The site on TsaE, a protein involved in making the tRNA modification threonylcarbamoyladenosine, poses a mixed chemical problem. An exposed strand offers backbone hydrogen bonds, the surface beside it is largely nonpolar, and acidic side chains line the border. A binder has to meet all three kinds of chemistry with one small fold.

The target sequence: MADFFITRSPEETVRAGELLASLLEPGDVVALTGDLGAGKTHLVQGVARGLGVQEPVSSPTFNLLVVHPGRVPLCHFDLYRLEHSAELDDIGFAEMLESGGVSMIEWGDKFPEELPSDHLAVIIRVGEGDERTFEVLAGGPRSTQMASGWLAACEKAGFR

The starting minibinder: MDVLEFVYLVLQRLLEKDPKRTRRIRKIYVFIDSGDEEDIEFAEYLVNLAKERGWYLYIYVRR

Structure prediction before any mutation:
Amino acid sequence: MADFFITRSPEETVRAGELLASLLEPGDVVALTGDLGAGKTHLVQGVARGLGVQEPVSSPTFNLLVVHPGRVPLCHFDLYRLEHSAELDDIGFAEMLESGGVSMIEWGDKFPEELPSDHLAVIIRVGEGDERTFEVLAGGPRSTQMASGWLAACEKAGFR
Amino acid sequence: MDVLEFVYLVLQRLLEKDPKRTRRIRKIYVFIDSGDEEDIEFAEYLVNLAKERGWYLYIYVRR
């Protein structure tokens, strides 16, 4: 079984996020890695739509963290501007992850030691044109269940 | 869980981990689907609760 899926448009990336949303449960953490413009925010927009978030979703690059109301509170982080892991304490990062929402973390590989051991890591690679490859990595039992369900749903949707 | 209930739990956990309030929480931004007077009153309670503890909570009401 492949540990990745491929999208060929922003709309497919949003759809992949919607598929992930149906699997998310309170406490889940998803860390996103990829260059600027790779599709991290499109994936989050799909997750937000799937959770029933109705306001527009954009990356909180300057605010660092925004919480959206959905089926479960969606904590959307962007760690791009942070230089030191100590700055995570200033935004209550650990407490946000522990309080029963779901967390989507753009640039989540920046401070890997600050992530729970059981989290889903997604690495987005830019291919030719609009092609994007999503490598999916699990850190423990819950993220393994999430990864397996998501990869199966993406395969069924034709994202290969 | 309601997003305001979530914020309340976050604030409680911040106090539990730093009971003397030695850490400085800069900003927490939250959207709510307001129109409900009870939600607005609870949001105001949470803003004041955060301020009393030296924390900054910003709540955006969806239009």
């Amino acid at each position: 079984m492949a540990d990745f899926f491929i999208t060929r448009s922003p709309e497919e990336t949003v759809r992949a996020g919607e598929l992930l949303a149906s699997l998310l449960e309170p406490g889940d953490v998803v860390a996103l890695t990829g260059d600027l413009g790779a599709g991290k925010t499109h994936l989050v927009q799909g997750v937000a739509r799937g959770l029933g978030v109705q306001e527009p979703v954009s990356s909180p690059t300057f605010n660092l963290l925004v919480v959206h109301p959905g089926r479960v509170p969606l904590c959307h982080f962007d760690l791009y501007r942070l230089e030191h892991s100590a700055e995570l304490d200033d935004i209550g990062f650990a407490e946000m992850l522990e309080s029963g929402g779901v967390s989507m973390i753009e640039w989540g590989d920046k401070f890997p030691e600050e992530l729970p051991s059981d989290h889903l890591a997604v690495i987005i690679r830019v291919g030719e044109g609009d092609e994007r490859t999503f490598e999916v990595l699990a850190g423990g039992p819950r993220s393994t269940q999430m990864a397996s369900g998501w990869l199966a749903a993406c395969e069924k949707a034709g994202f290969r | 869980m309601d997003v305001l209930e979530f914020v309340y739990l976050v604030l409680q956990r911040l106090l539990e981990k730093d009971p003397k309030r030695t850490r400085r929480i800069r900003k927490i931004y939250v959207f709510i689907d307001s129109g409900d007077e009870e939600d607005i009153e609870f949001a105001e309670y949470l803003v004041n609760l955060a301020k009393e503890r030296g924390w900054y909570l910003y709540i955006y009401v969806r239009r």

The binder lays its first helix across target V67, P73, M96 and E95, and pairs its first strand with the target's at V67. Each trial mutates the template, meaning the best design so far, and is compared with it. Structures and effects alike are computed, coming from comparisons of predicted interfaces rather than from measurement.

Trial 1 changes K to I at position 27, in the binder's first strand, where the lysine only grazes target D90. The predicted effect is neutral, and the template stands. Isoleucine merely brushes target N63, so neither side chain seems to contribute much.

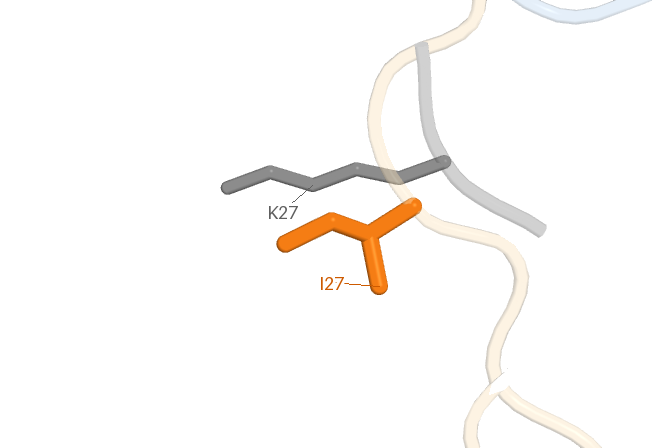
K to I at position 27, with no target residue near enough to draw; close-ups show old side chains in gray, new ones in orange and target residues in blue. Dashes in these pictures mark polar contacts in a single prediction; the discussion ignores those that don't recur across predictions.

Trial 2 changes K to S at position 17, in the first helix. The lysine rests against target E95 and forms a salt bridge with E98. The design ranks about the same, so lysine stays. Serine hydrogen-bonds to E95, which may make up for the lost ion pair.

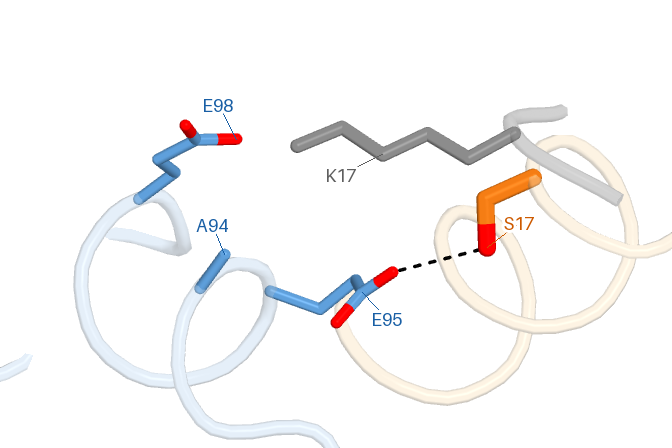
K to S at position 17, beside target A94, E95 and E98.

Trial 3 makes two helix mutations, F to T at position 6 and V to I at position 10. The phenylalanine sits among target V67, P73, C75, M96 and the S99 to G101 loop, while the valine touches M96. The pair is predicted to diminish binding sharply and is dropped. The pose shifts, with threonine reaching only P73 and isoleucine meeting M96 and S99. Emptying the ring's pocket is a plausible cause, though the two mutations are not separated.

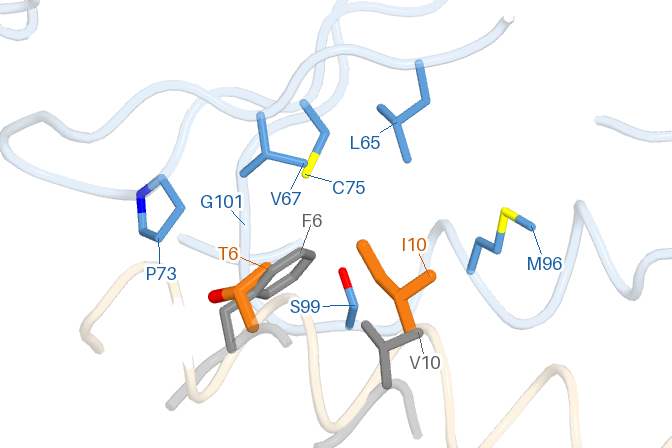
F to T at position 6 and V to I at position 10, with target L65, V67, P73, C75, M96, S99 and G101.

Trial 4 changes F to I at position 6 alone, replacing the ring in that same pocket. This is expected to hurt, and phenylalanine is retained. Isoleucine touches only target P73 and S99, and binder R13 loses its hydrogen bond to S99. Being nonpolar is evidently not enough: the pocket appears to need the ring's reach and flat face.

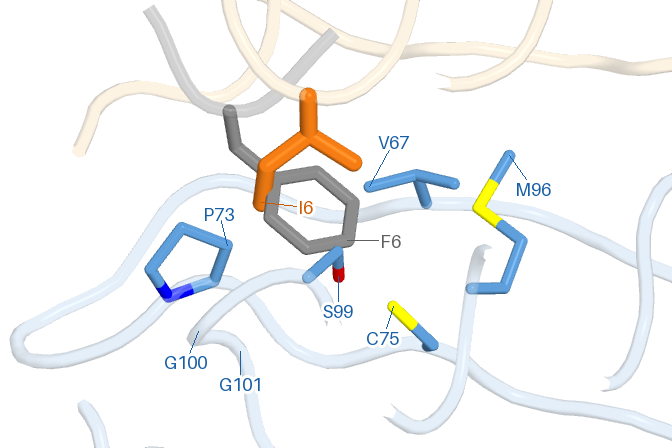
F to I at position 6, among target V67, P73, C75, M96, S99, G100 and G101.

Trial 5 changes F to I at position 31, in the first strand. This ring contacts target E55, V66, H68 and P69, and its backbone hydrogen-bonds with V67. The design ranks higher and becomes the template. Isoleucine gives up H68 but keeps the rest, while binder V3 gains target P73 and binder R23 bonds to the backbone of target D89. The local contacts do not explain the gain, but a beta-branched side chain may steady the strand.

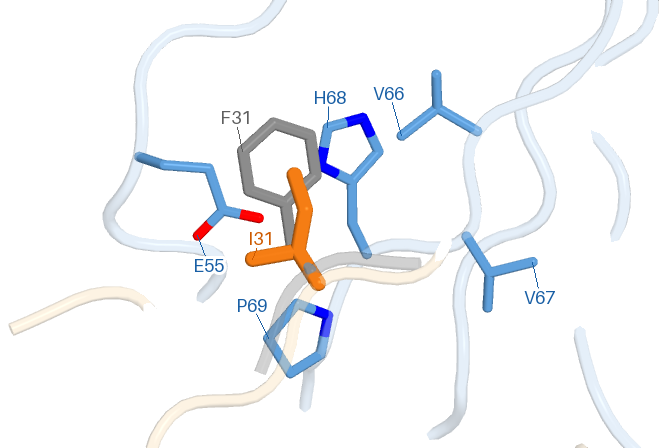
F to I at position 31, with target E55, V66, V67, H68 and P69.

Trial 6 combines F to R at position 6 with K to Y at position 17, replacing the pocket ring and the lysine that lies by target E95 and E98. The predicted effect is strongly negative, and both are discarded. No reliable pose emerges, so there are no new contacts to read. Burying a charge in a mostly nonpolar pocket would be costly, but the tyrosine may share the blame.

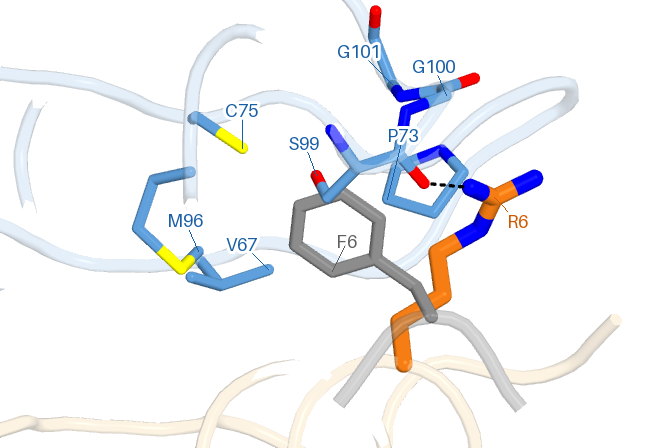
F to R at position 6, with target V67, P73, C75, M96, S99, G100 and G101.

Trial 7 pairs R to L at position 26 with Y to K at position 56. In the current template, binder R26 in the first strand makes a backbone hydrogen bond with target D90, and binder Y56 in the second has no lasting target contact. Together the mutations are expected to enhance affinity, and both are carried forward. Leucine settles against target D90 and I91, while lysine 56 stays clear of the interface. New nonpolar packing on I91 is a reasonable explanation, although an indirect effect from position 56 cannot be excluded.

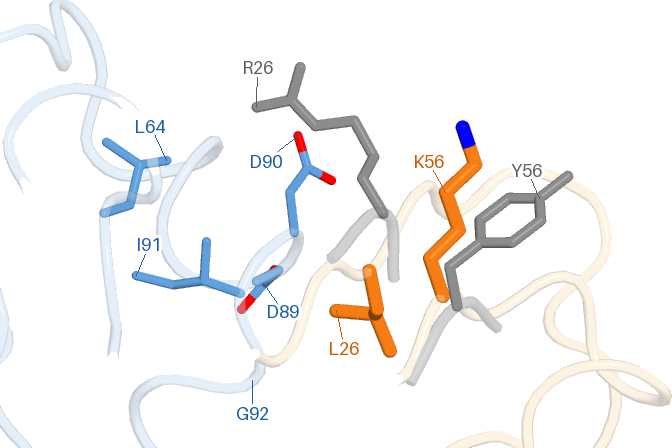
R to L at position 26 and Y to K at position 56, with target L64, D89, D90, I91 and G92.

Trial 8 changes F to L at position 6, in the pocket, and Y to E at position 29. The tyrosine lies on target N63 and V66 and pairs its backbone with V67. The design ranks far lower and is set aside. Leucine reaches target P73, M96 and S99 but misses V67, C75 and the glycines. Glutamate hydrogen-bonds to N63 and adds backbone pairing with target L65. These bonds apparently cannot offset the removal of two aromatic rings, whose separate costs are unknown.

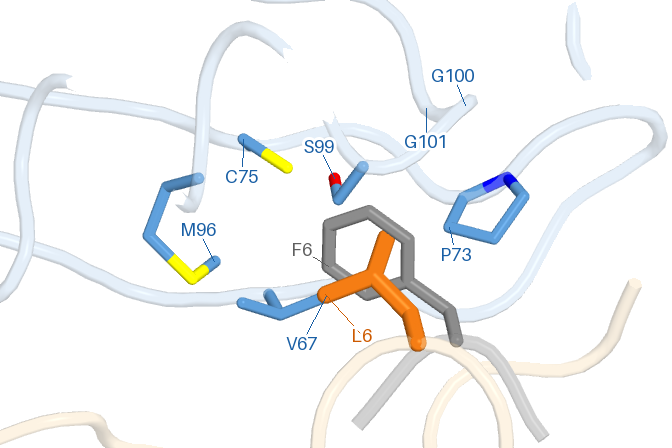
F to L at position 6, with target V67, P73, C75, M96, S99, G100 and G101.

Trial 9 brings D to N at position 2 and R to E at position 13. The aspartate, near the binder's N terminus, skims target P73. The helical arginine lies against target E95 and E98 and hydrogen-bonds to S99. The combination is expected to reduce affinity, so the template holds. Asparagine remains peripheral, while glutamate loses the S99 bond and puts negative charge near E98. Repulsion is the likelier cause, though it is not tested alone.

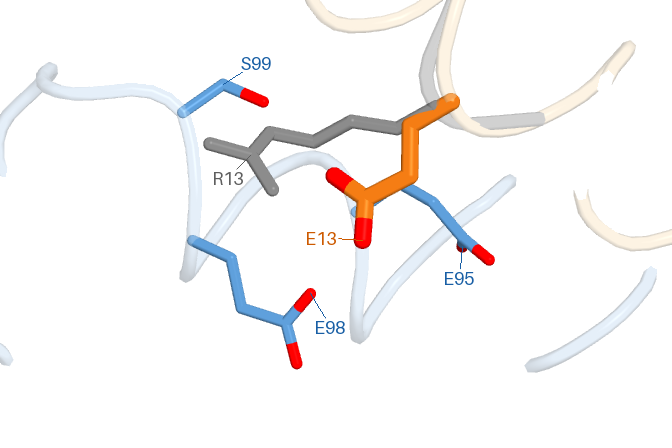
R to E at position 13, facing target E95, E98 and S99.

Trial 10 again changes D to N at position 2, at the fringe of target P73, now with I to Q at position 28, a strand residue resting on target M96. The predicted effect is negative, and neither is kept. Asparagine still hardly meets P73. Glutamine keeps the M96 contact and hydrogen-bonds to the backbone of target I91. An amide may be a poor partner for methionine, but the asparagine common to trials 9 and 10 could contribute to both results.

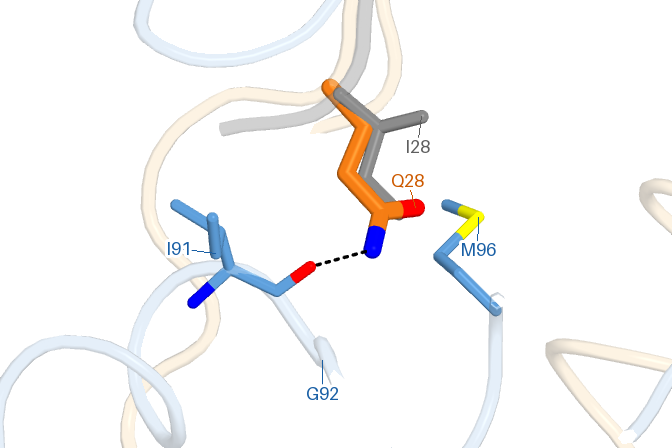
I to Q at position 28, with target I91, G92 and M96.

Trial 11 changes V to R at position 3 and Y to K at position 29. The helical valine touches target P69 and P73, and the tyrosine covers target N63 and V66. This is expected to hurt considerably, and the template is unchanged. Arginine trades P73 for target V67, while lysine keeps the tyrosine's partners and adds backbone pairing with target L65. Binder V30 and I31 lose their packing on target V67 and V66, respectively, suggesting that one or both long, charged side chains disturb the fit.

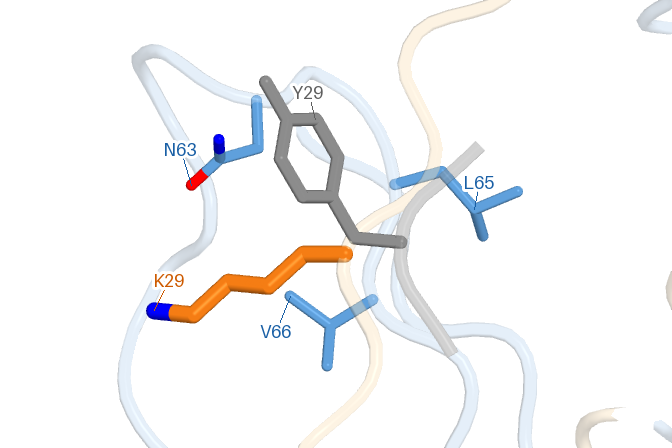
Y to K at position 29, with target N63, L65 and V66.

Trial 12 makes two helix mutations, L to I at position 15 and K to R at position 17. The leucine has no consistent target contact, and in this template the lysine rests on target E95 and forms a salt bridge with it. The pair is predicted to boost binding greatly, giving a new template. Isoleucine also stays off the target, while arginine bridges both E95 and E98. Its broad guanidinium group can engage neighboring carboxylates together, which probably helps, though position 15 might act through the binder's own packing.

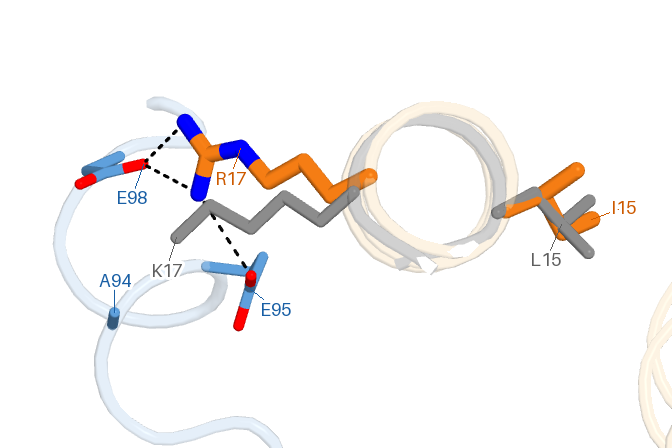
K to R at position 17 and L to I at position 15, with target A94, E95 and E98.

Trial 13 changes I to V at position 25, a loop residue leaning on target D90. The ranking is essentially unchanged, and isoleucine remains. Valine makes the same contact, so the extra carbon seems dispensable.

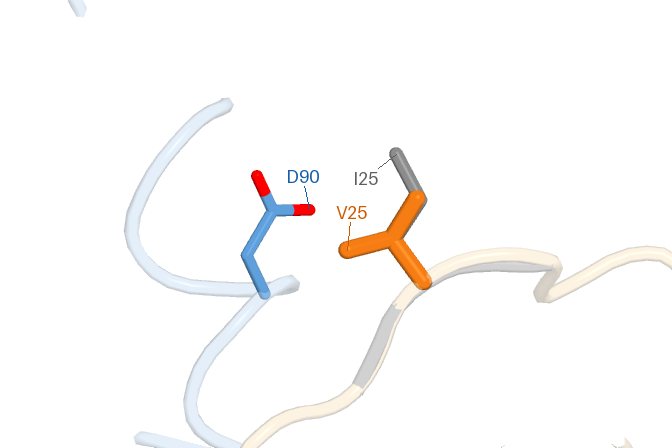
I to V at position 25, next to target D90.

Trial 14 changes I to P at position 31, where isoleucine contacts target E55, V66 and P69 and pairs with the V67 backbone. The design ranks much lower and is rejected. Proline keeps E55 and P69 but loses V66 and the backbone bond, and binder V30 comes away from V67. Proline has no amide hydrogen to donate, which likely breaks the strand pairing here.

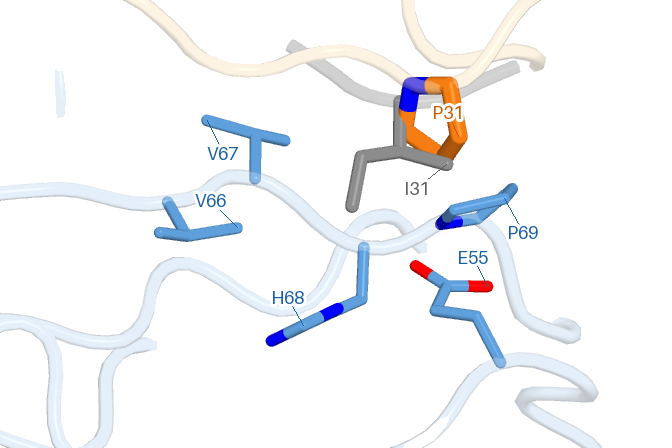
I to P at position 31, with target E55, V66, V67, H68 and P69.

Trial 15 combines two loop mutations, R to E at position 23 and I to V at position 25. The arginine hydrogen-bonds to the backbone of target D89, and the isoleucine touches target D90. A large drop in affinity is predicted, so neither is adopted. Glutamate finds no stable partner, and valine scarcely reaches D90. Since the valine alone is neutral in trial 13, the glutamate is the probable cause: it cannot donate that hydrogen bond and brings negative charge toward an acidic patch.

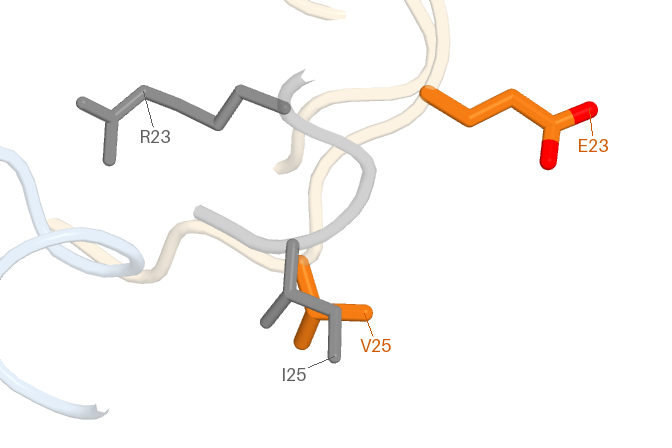
R to E at position 23 and I to V at position 25, with the old binder laid onto the new pose and no target residue near enough to draw.

Trial 16 changes F to N at position 6 and R to V at position 17, replacing the pocket ring and the arginine that bridges target E95 and E98. The predicted effect is heavily negative, and the template stays. Asparagine touches target P73 and hydrogen-bonds to S99 but leaves most of the pocket unfilled, while valine only grazes E95. Both losses may matter.

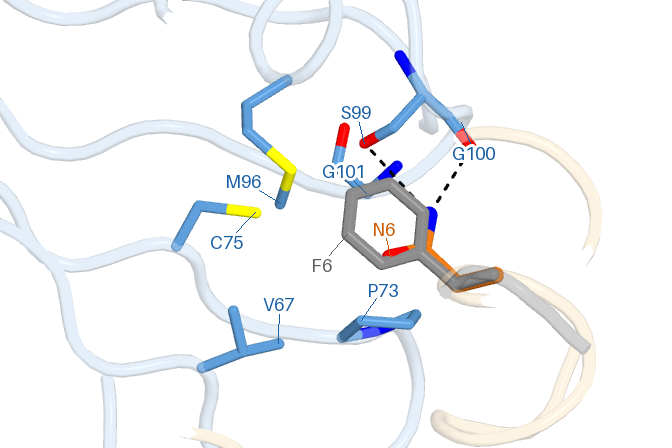
F to N at position 6, with target V67, P73, C75, M96, S99, G100 and G101.

The best design is the template from trial 12, which ranks far higher than the start and has a confidently predicted interface. It carries L to I at position 15, K to R at 17, R to L at 26, F to I at 31 and Y to K at 56.

Its sequence: MDVLEFVYLVLQRLIERDPKRTRRILKIYVIIDSGDEEDIEFAEYLVNLAKERGWKLYIYVRR

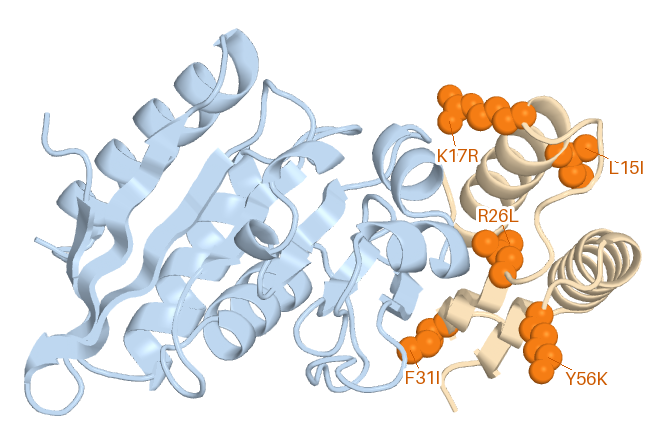
The final complex, with the target pale blue, the binder pale orange and side chains that differ from the start as orange spheres.

For this target, the predictions favor phenylalanine at binder position 6, filling the pocket around target V67, P73, C75 and M96; every design that replaces it ranks lower. They favor intact strand pairing with target V67 through binder positions 29 and 31, with isoleucine preferred at 31 and proline avoided. On the weaker evidence of paired mutations, they favor keeping binder V3 and Y29, with nonpolar L26 and I28 against target I91 and M96.

Along the target's acidic border of D89, D90, E95 and E98, the best design places arginines at binder positions 13, 17 and 23, and designs with glutamate at 13 or 23 fare worse. Binder positions 25 and 27 tolerate the mutations tried. Overall, the predictions favor a filled aromatic pocket, a paired strand and positive charge at the rim, and they disfavor trading nonpolar packing for extra hydrogen bonds.